# Nanobody mutations at the surface of a HEPN domain protein

The binder covers a surface of the SAV-6107-like HEPN domain-containing protein that runs from the N-terminal tail of the sequence shown, across a helical face with both charged and nonpolar side chains, to a hydrophobic patch and the loop beyond it. The binder is a 123-residue nanobody (VHH). Nothing here has been assayed: all structures and effects on binding are model predictions.

Target sequence: MNKPLTEMSEREYFATVRRLRGMFVAGGRLEGLVAFLEGYDQHARRHGGPGLQGWTEWLVARRGAASSLHWRAQVRHIALTTLDGPDLPAEQEELVIDTLFDLLDEYLAERETASTP

Starting nanobody: ELQLVESGGGLVQAGGSLTVSCAASGFPLGLFATGWSRQAPGKERELVAMIGFGFATKYADTVEGRFTISRDNAKNTLYLQMNSLKPEDTAMYYCVAEELYLVGGEVEIEKYWGQGTQVTVSG

Structure prediction before any mutation:
């Protein structure tokens, strides 16, 4: 009946992280979430899992413009259409965080479909 | 089932230090948000320190800078190091573990409490 952390799908897990950001990273801040996802990706890929393989390329394709920028910049650009200075106002940071989780869920959903025989 | 047993409480003079421990059995603490709450006589239980589901830590303003929470996953034990103790830190200290579930797609948290360990600071 109850589904614990260890039994969640990746999409369920990241939806949970989204809802409880401050319990996963300090203050639920964007910089912490980026580092969290980098650690998740490194750990998963070291152990044979996909992690976030193809995530940057997926974001670039979704933007429709060639880019060598880090995926965090891709997400910020999608959310804000412009690049602001290093310190985002709280409203803009929240929008980038919301966009990040929306895009991550879409990427994961497409990945699940692509890997189903 | 998760069980939490606190130890290490006692009497200490103001300005002193004390470490309380919480040994867990039944489940790995690393899957829980874990922390310490305290209840002084005639007062409501208040959160003292918490380690979230990741590495995020949070402290009550009244203890920040003086108390340090840590967790040893190999020993399945949570610690609270208390320095510069004050008489107002006198309380029963409870270990708490918060387990996260999805129930019908909604996030629910279940709390598990230890029986507590008394810390008394004489001034």
């Amino acid at each position: 009946m109850n589904k614990p952390l260890t039994e969640m799908s990746e999409r369920e897990y990241f939806a949970t992280v989204r809802r409880l950001r401050g319990m996963f990273v300090a203050g639920g801040r964007l910089e912490g979430l980026v580092a969290f996802l980098e650690g998740y990706d490194q750990h998963a890929r070291r152990h044979g899992g996909p992690g976030l393989q193809g995530w940057t390329e997926w974001l670039v394709a979704r933007r429709g413009a060639a880019s060598s920028l880090h995926w965090r910049a891709q997400v910020r650009h999608i959310a804000l259409t412009t690049l602001d200075g290093p310190d985002l106002p709280a409203e803009q940071e929240e929008l980038v965080i919301d966009t990040l989780f929306d895009l991550l869920d879409e990427y994961l959903a497409e990945r699940e479909t692509a890997s189903t025989p | 089932e998760l069980q939490l047993v606190e130890s290490g409480g006692g009497l200490v003079q103001a300005g002193g230090s004390l470490t309380v421990s919480c040994a867990a059995s039944g489940f790995p603490l690393g899957l829980f948000a874990t922390g310490w709450s305290r209840q002084a006589p005639g007062k409501e239980r208040e959160l003292v320190a918490m380690i979230g589901f990741g590495f995020a830590t949070k402290y009550a303003d009244t203890v920040e800078g003086r108390f340090t929470i840590s967790r040893d996953n190999a020993k399945n034990t949570l610690y609270l190091q208390m320095n510069s103790l004050k008489p107002e830190d006198t309380a029963m200290y409870y270990c708490v573990a918060e387990e996260l579930y999805l129930v019908g797609g909604e996030v629910e948290i279940e709390k598990y409490w230890g029986q507590g360990t008394q810390v008394t600071v004489s001034g």

Numbering is sequential along each chain and follows no antibody scheme. At the start, binder L31 in CDR1 rests on target T6. Binder F53 and G54 in CDR2 form backbone hydrogen bonds with target M23, while binder L102 in CDR3 forms one with target K3. All mutations are in the binder, and each variant is built on and compared with the current lead, initially the starting nanobody.

## CDR2 and the base of CDR3

Following G52L, F53L and E99R, the complex shows impaired predicted binding. In the lead, F53 lies against target M23 and F24, while G52 and E99 only graze target M23 and P4, respectively. The variant cannot be placed reliably on the target, so its contacts offer no explanation. The starting design remains the lead.

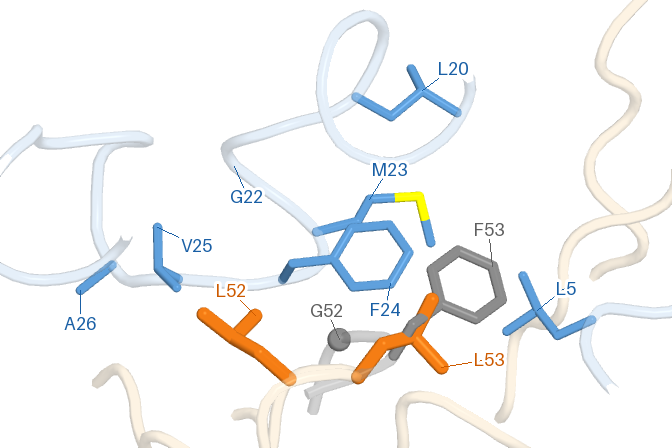
F53L and G52L near target M23, F24 and V25, with old side chains in gray, new ones in orange and target residues in blue. In every panel, a dashed line is a polar contact in that particular model; the text goes by what most predictions agree on, which may be fewer bonds.

## The helical face and N-terminal tail

Here Y101F and V107I raise predicted binding, and both are carried forward. Position 101 loses its hydroxyl but still meets target N2 and P4. Where V107 reaches only target L20, isoleucine also reaches T16 and R19. Its extra carbon plausibly covers more of the nonpolar parts of this helical face, although the two mutations are not tested separately.

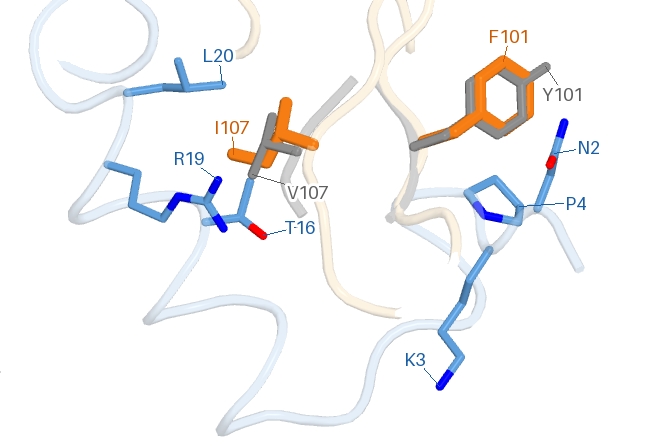
Y101F and V107I with target N2, P4, T16, R19 and L20.

With A33M, L100V and V103D, the modelled hold on the target tightens, and this variant becomes the current lead. A33 scarcely reaches target M23, whereas the longer methionine settles against both L20 and M23. V100 keeps target L20 but gives up T16, and D103 trades packing on target N2 for glancing contact with M1 and N2. Also lost are the G54 backbone bond, the F101 contact with target P4 and a salt bridge from binder E106 to target R19. The new hydrophobic packing may outweigh these losses, but the contacts alone do not establish that.

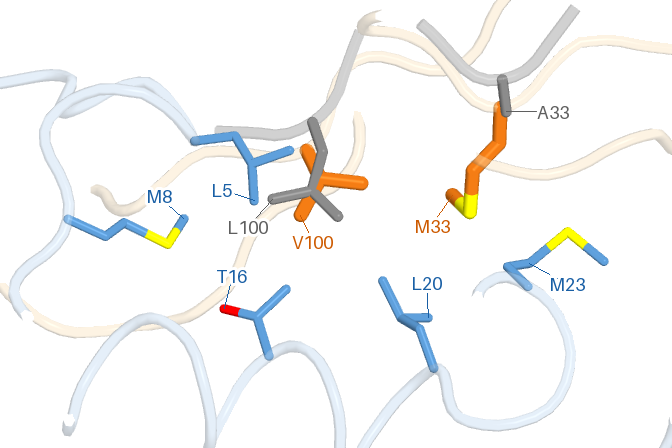
L100V and A33M beside target T16, L20 and M23.

## The hydrophobic patch and the neighbouring helix

The computed effect of M33V, G54M and I107W is a large drop in target engagement. V33 retains target M23 but loses L20. M54 reaches target F24 and F36, which glycine does not, and W107 adds target A15 and a hydrogen bond to T16 while losing the lead's backbone hydrogen bond to R19. Added contacts evidently do not guarantee improvement, perhaps because the bulkier side chains strain the loops.

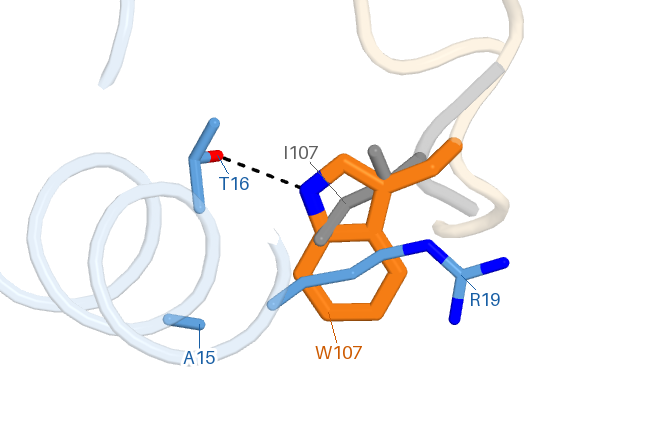
I107W against target A15, T16 and R19.

Following G52L, F53R and F101P, predicted binding is severely impaired, and no dependable pose emerges. In the lead, F53 sits among target L5, M23 and F24, and F101 touches target N2. Arginine would bring charge into a nonpolar site and proline could distort CDR3, but neither effect can be separated from that of G52L.

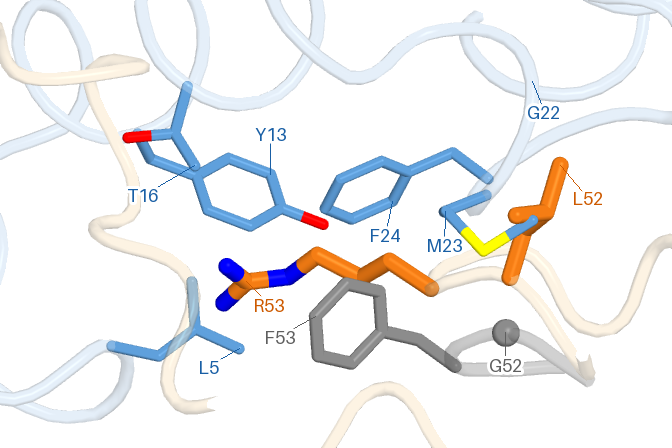
F53R and G52L, superimposed on the lead's pose, near target L5, M23 and F24.

Here G52F, V100K and E108D sharply lower predicted binding, leaving the binder's position uncertain. In the lead, G52 only brushes target M23 and E108 has no stable partner, but V100 rests on target L20. A charged lysine against that leucine is one plausible cause.

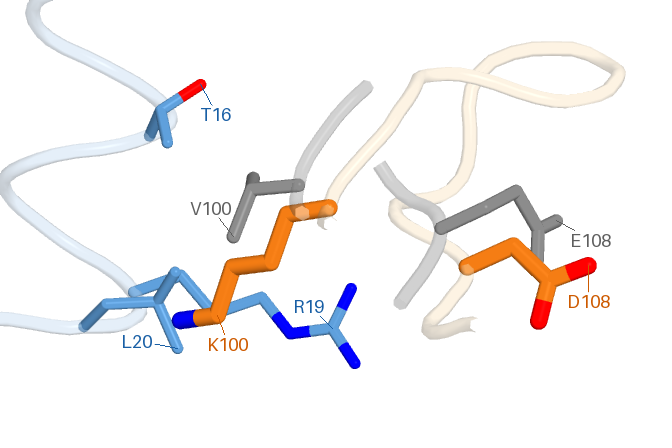
V100K and E108D, laid onto the lead's pose, with target T16, R19 and L20.

With F53Y, I107Y and I109L, the modelled hold loosens. Y53 keeps the contacts of phenylalanine, although its hydroxyl may suit the nonpolar surroundings less well. Y107 adds target A15 and exchanges the hydrogen bond to R19 for one to the E12 backbone. Position 109 loses its faint contact with target L20, while V100 gains target T16. These mixed changes do not clearly explain the decline.

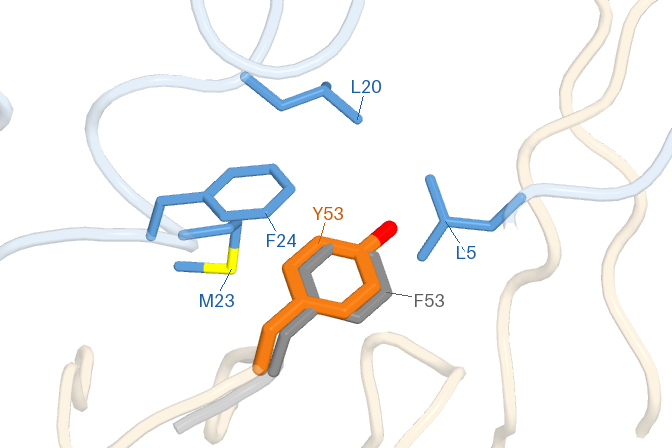
F53Y among target L5, L20, M23 and F24.

The predicted effect of G54V and I107E is reduced engagement. V54 extends the light contact of glycine from target M23 to F24 and F36 without packing firmly. E107 forms a salt bridge with target R19 but loses the T16 contact and the backbone hydrogen bond. An exposed ion pair may be poor compensation, and valine may also restrict a turn that suits glycine.

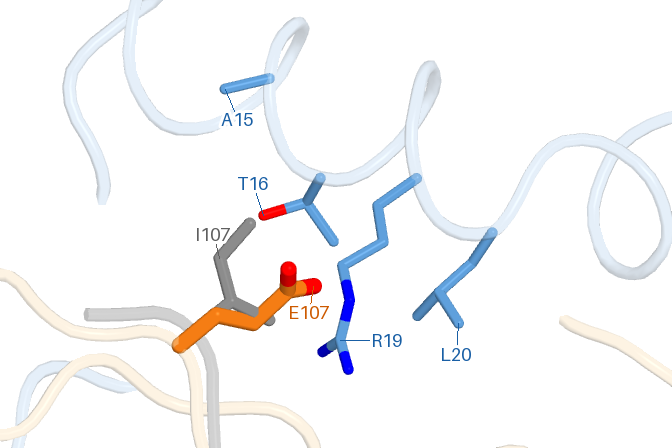
I107E beside target A15, T16, R19 and L20.

## The tip of CDR3 and the rim of the site

Following F53S, L102D and E108D, the complex shows far weaker predicted binding and has no reliable arrangement. In the lead, L102 lies against target K3, M8 and E12. Aspartate would remove that packing and put a negative charge near E12, while serine would leave the hydrophobic site of F53 largely empty. Either could contribute.

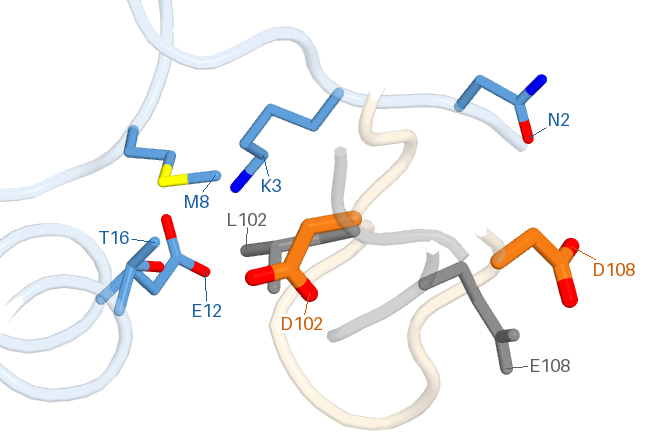
L102D and E108D, overlaid on the lead's pose, with target K3, M8 and E12.

Here G52F, D103N and E108R keep predicted binding about steady, and the lead is retained. F52 packs against target M23, N103 turns glancing contacts into packing on target M1 and a hydrogen bond to N2, and R108 just reaches N2. Binder F101 also gains target K3 and P4, and the G105 backbone bonds to target R19. Why these additions bring no clear benefit is not apparent, but position 52 can evidently accept bulk in this setting.

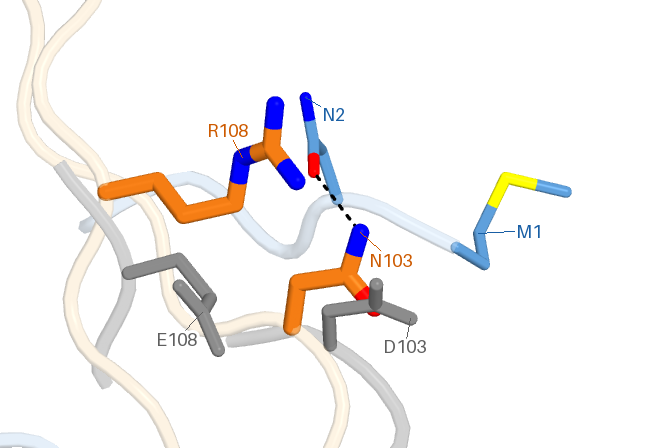
D103N and E108R near target M1 and N2.

With L31Q, D103S and I107D, the expected hold loosens greatly, and the model finds no convincing pose. D103 contributes little contact in the lead, whereas L31 covers target T6 and I107 covers target T16 and R19. Making both nonpolar side chains polar is a likely cost, despite the positive charge of R19 near the new aspartate.

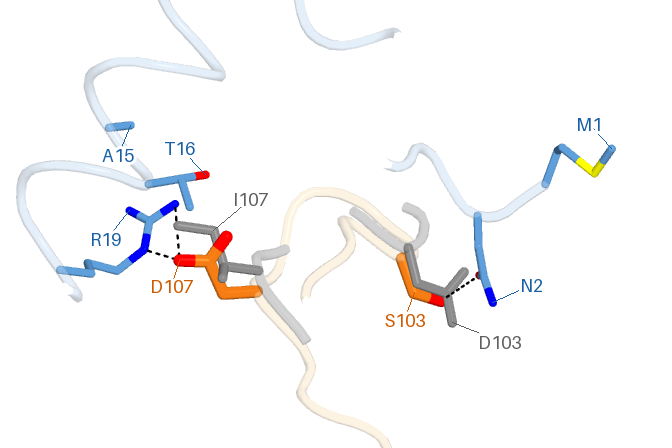
I107D and D103S with target M1, N2, T16 and R19.

## CDR2 along the hydrophobic patch

The computed effect of G52L, F53L and E108K is improved engagement, and all three pass into the current lead. L52 lies against target F24 and V25, where glycine only grazes M23. L53 gives up target L5 but keeps M23, F24 and its backbone bond, and K108 has no lasting contact. Elsewhere, G54 gains a backbone bond with target F24, V100 gains target M23 and I107 regains target L20, suggesting a closer fit.

The same two leucines fare worse in the starting design alongside E99R. That difference could reflect E99R, E108K or the mutations adopted in between.

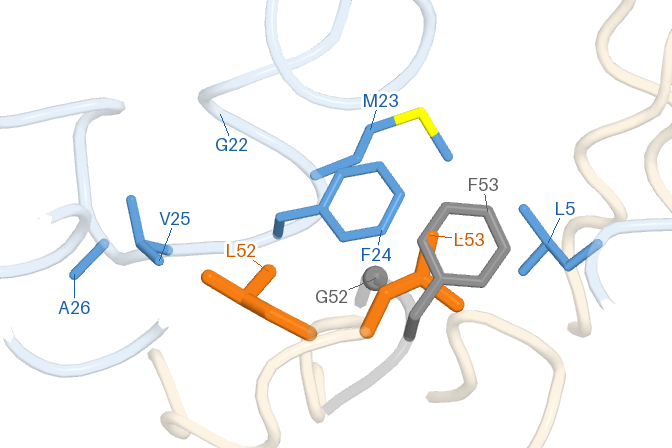
F53L and G52L alongside target L5, M23, F24 and V25.

## Both flanks of the interface

Following G54R, L102I and I107V, predicted binding is greatly impaired, with no trustworthy pose. In the lead, G54 and L102 pair with the target backbone at F24 and K3, and I107 spans target T16, R19 and L20. Replacing the flexible glycine or introducing a β-branched residue at 102 might disturb that pairing, and valine shortens the reach of position 107.

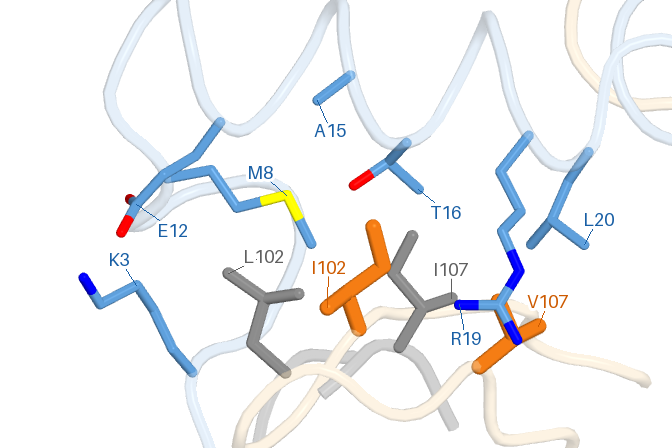
L102I and I107V, placed on the lead's pose, near target K3, M8, E12, R19 and L20.

Here A56L and I107D lower computed binding by a wide margin, and the binder cannot be positioned with confidence. A56 only skims target A26 in the lead, so leucine might crowd that edge. Aspartate would forfeit the nonpolar coverage that I107 gives the target helix, consistent with the earlier I107D variant, although neither isolates it.

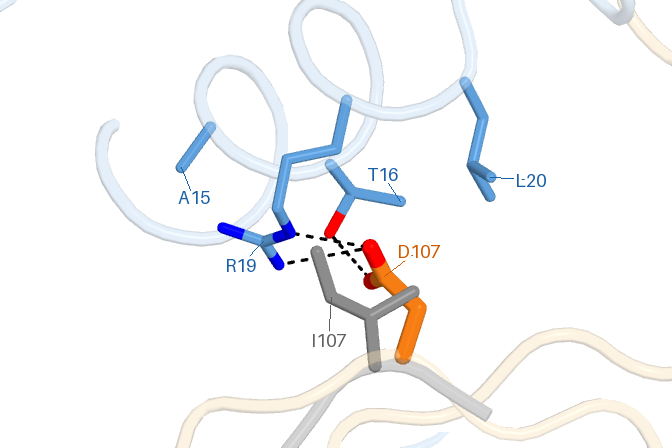
I107D beside target A15, T16, R19 and L20.

With L52F, L53H and L102I, the predicted hold becomes much looser and the pose is unresolved. All three leucines pack against the target in the lead. Phenylalanine at 52 is tolerated in an earlier setting, so suspicion falls more on the polar histidine beside target M23 and F24, or on the altered branching beside target K3 and M8.

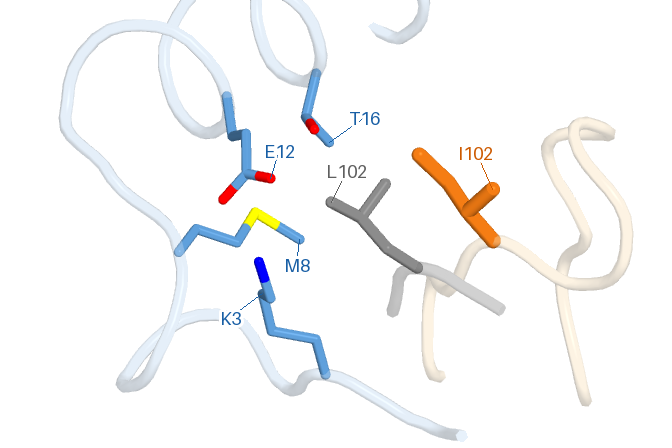
L102I, superimposed on the lead's pose, with target K3, M8, E12 and T16.

The modelled effect of L31I, L102W and D103K is a steep loss of engagement, again without a reliable pose. Tryptophan may be too large for the space L102 occupies among target K3, M8 and E12. Reshaping the contact with target T6 and reversing the charge near target M1 and N2 could also matter.

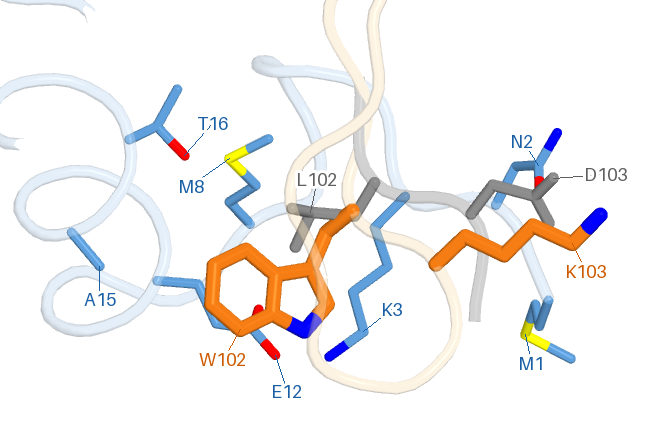
L102W and D103K near target M1, N2, K3, M8 and E12.

## The interface as a whole

The best design is the lead established by G52L, F53L and E108K, which also carries A33M, L100V, Y101F, V103D and V107I. It is predicted to bind far better than the start, with moderate confidence in the modelled interface.

Final nanobody: ELQLVESGGGLVQAGGSLTVSCAASGFPLGLFMTGWSRQAPGKERELVAMILLGFATKYADTVEGRFTISRDNAKNTLYLQMNSLKPEDTAMYYCVAEEVFLDGGEIKIEKYWGQGTQVTVSG

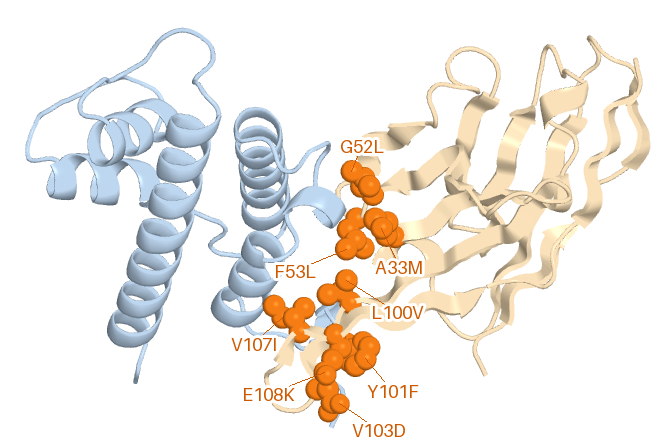
The whole final complex, with the target in pale blue, the binder in pale orange and side chains that differ from the start as orange spheres.

The predictions favor medium-sized nonpolar side chains over target L20, M23, F24 and V25, supplied by binder M33, L52, L53, V100 and I109. Backbone hydrogen bonds secure both sides, from binder L53 and G54 to target M23 and F24, and from binder L102 to target K3. Glycine is favored at 54, leucine at 102 and isoleucine at 107, where it spans target T16, R19 and L20. Binder L31 and F101 cover target T6 and N2, while peripheral positions 103 and 108 can carry polar or charged residues.

The predictions disfavor variants with polar or charged residues at 53 or 100, acidic or bulky aromatic residues at 107, or any of the replacements tried for G54 and L102. Because every variant combines mutations, these preferences are inferences and may depend on the surrounding sequence.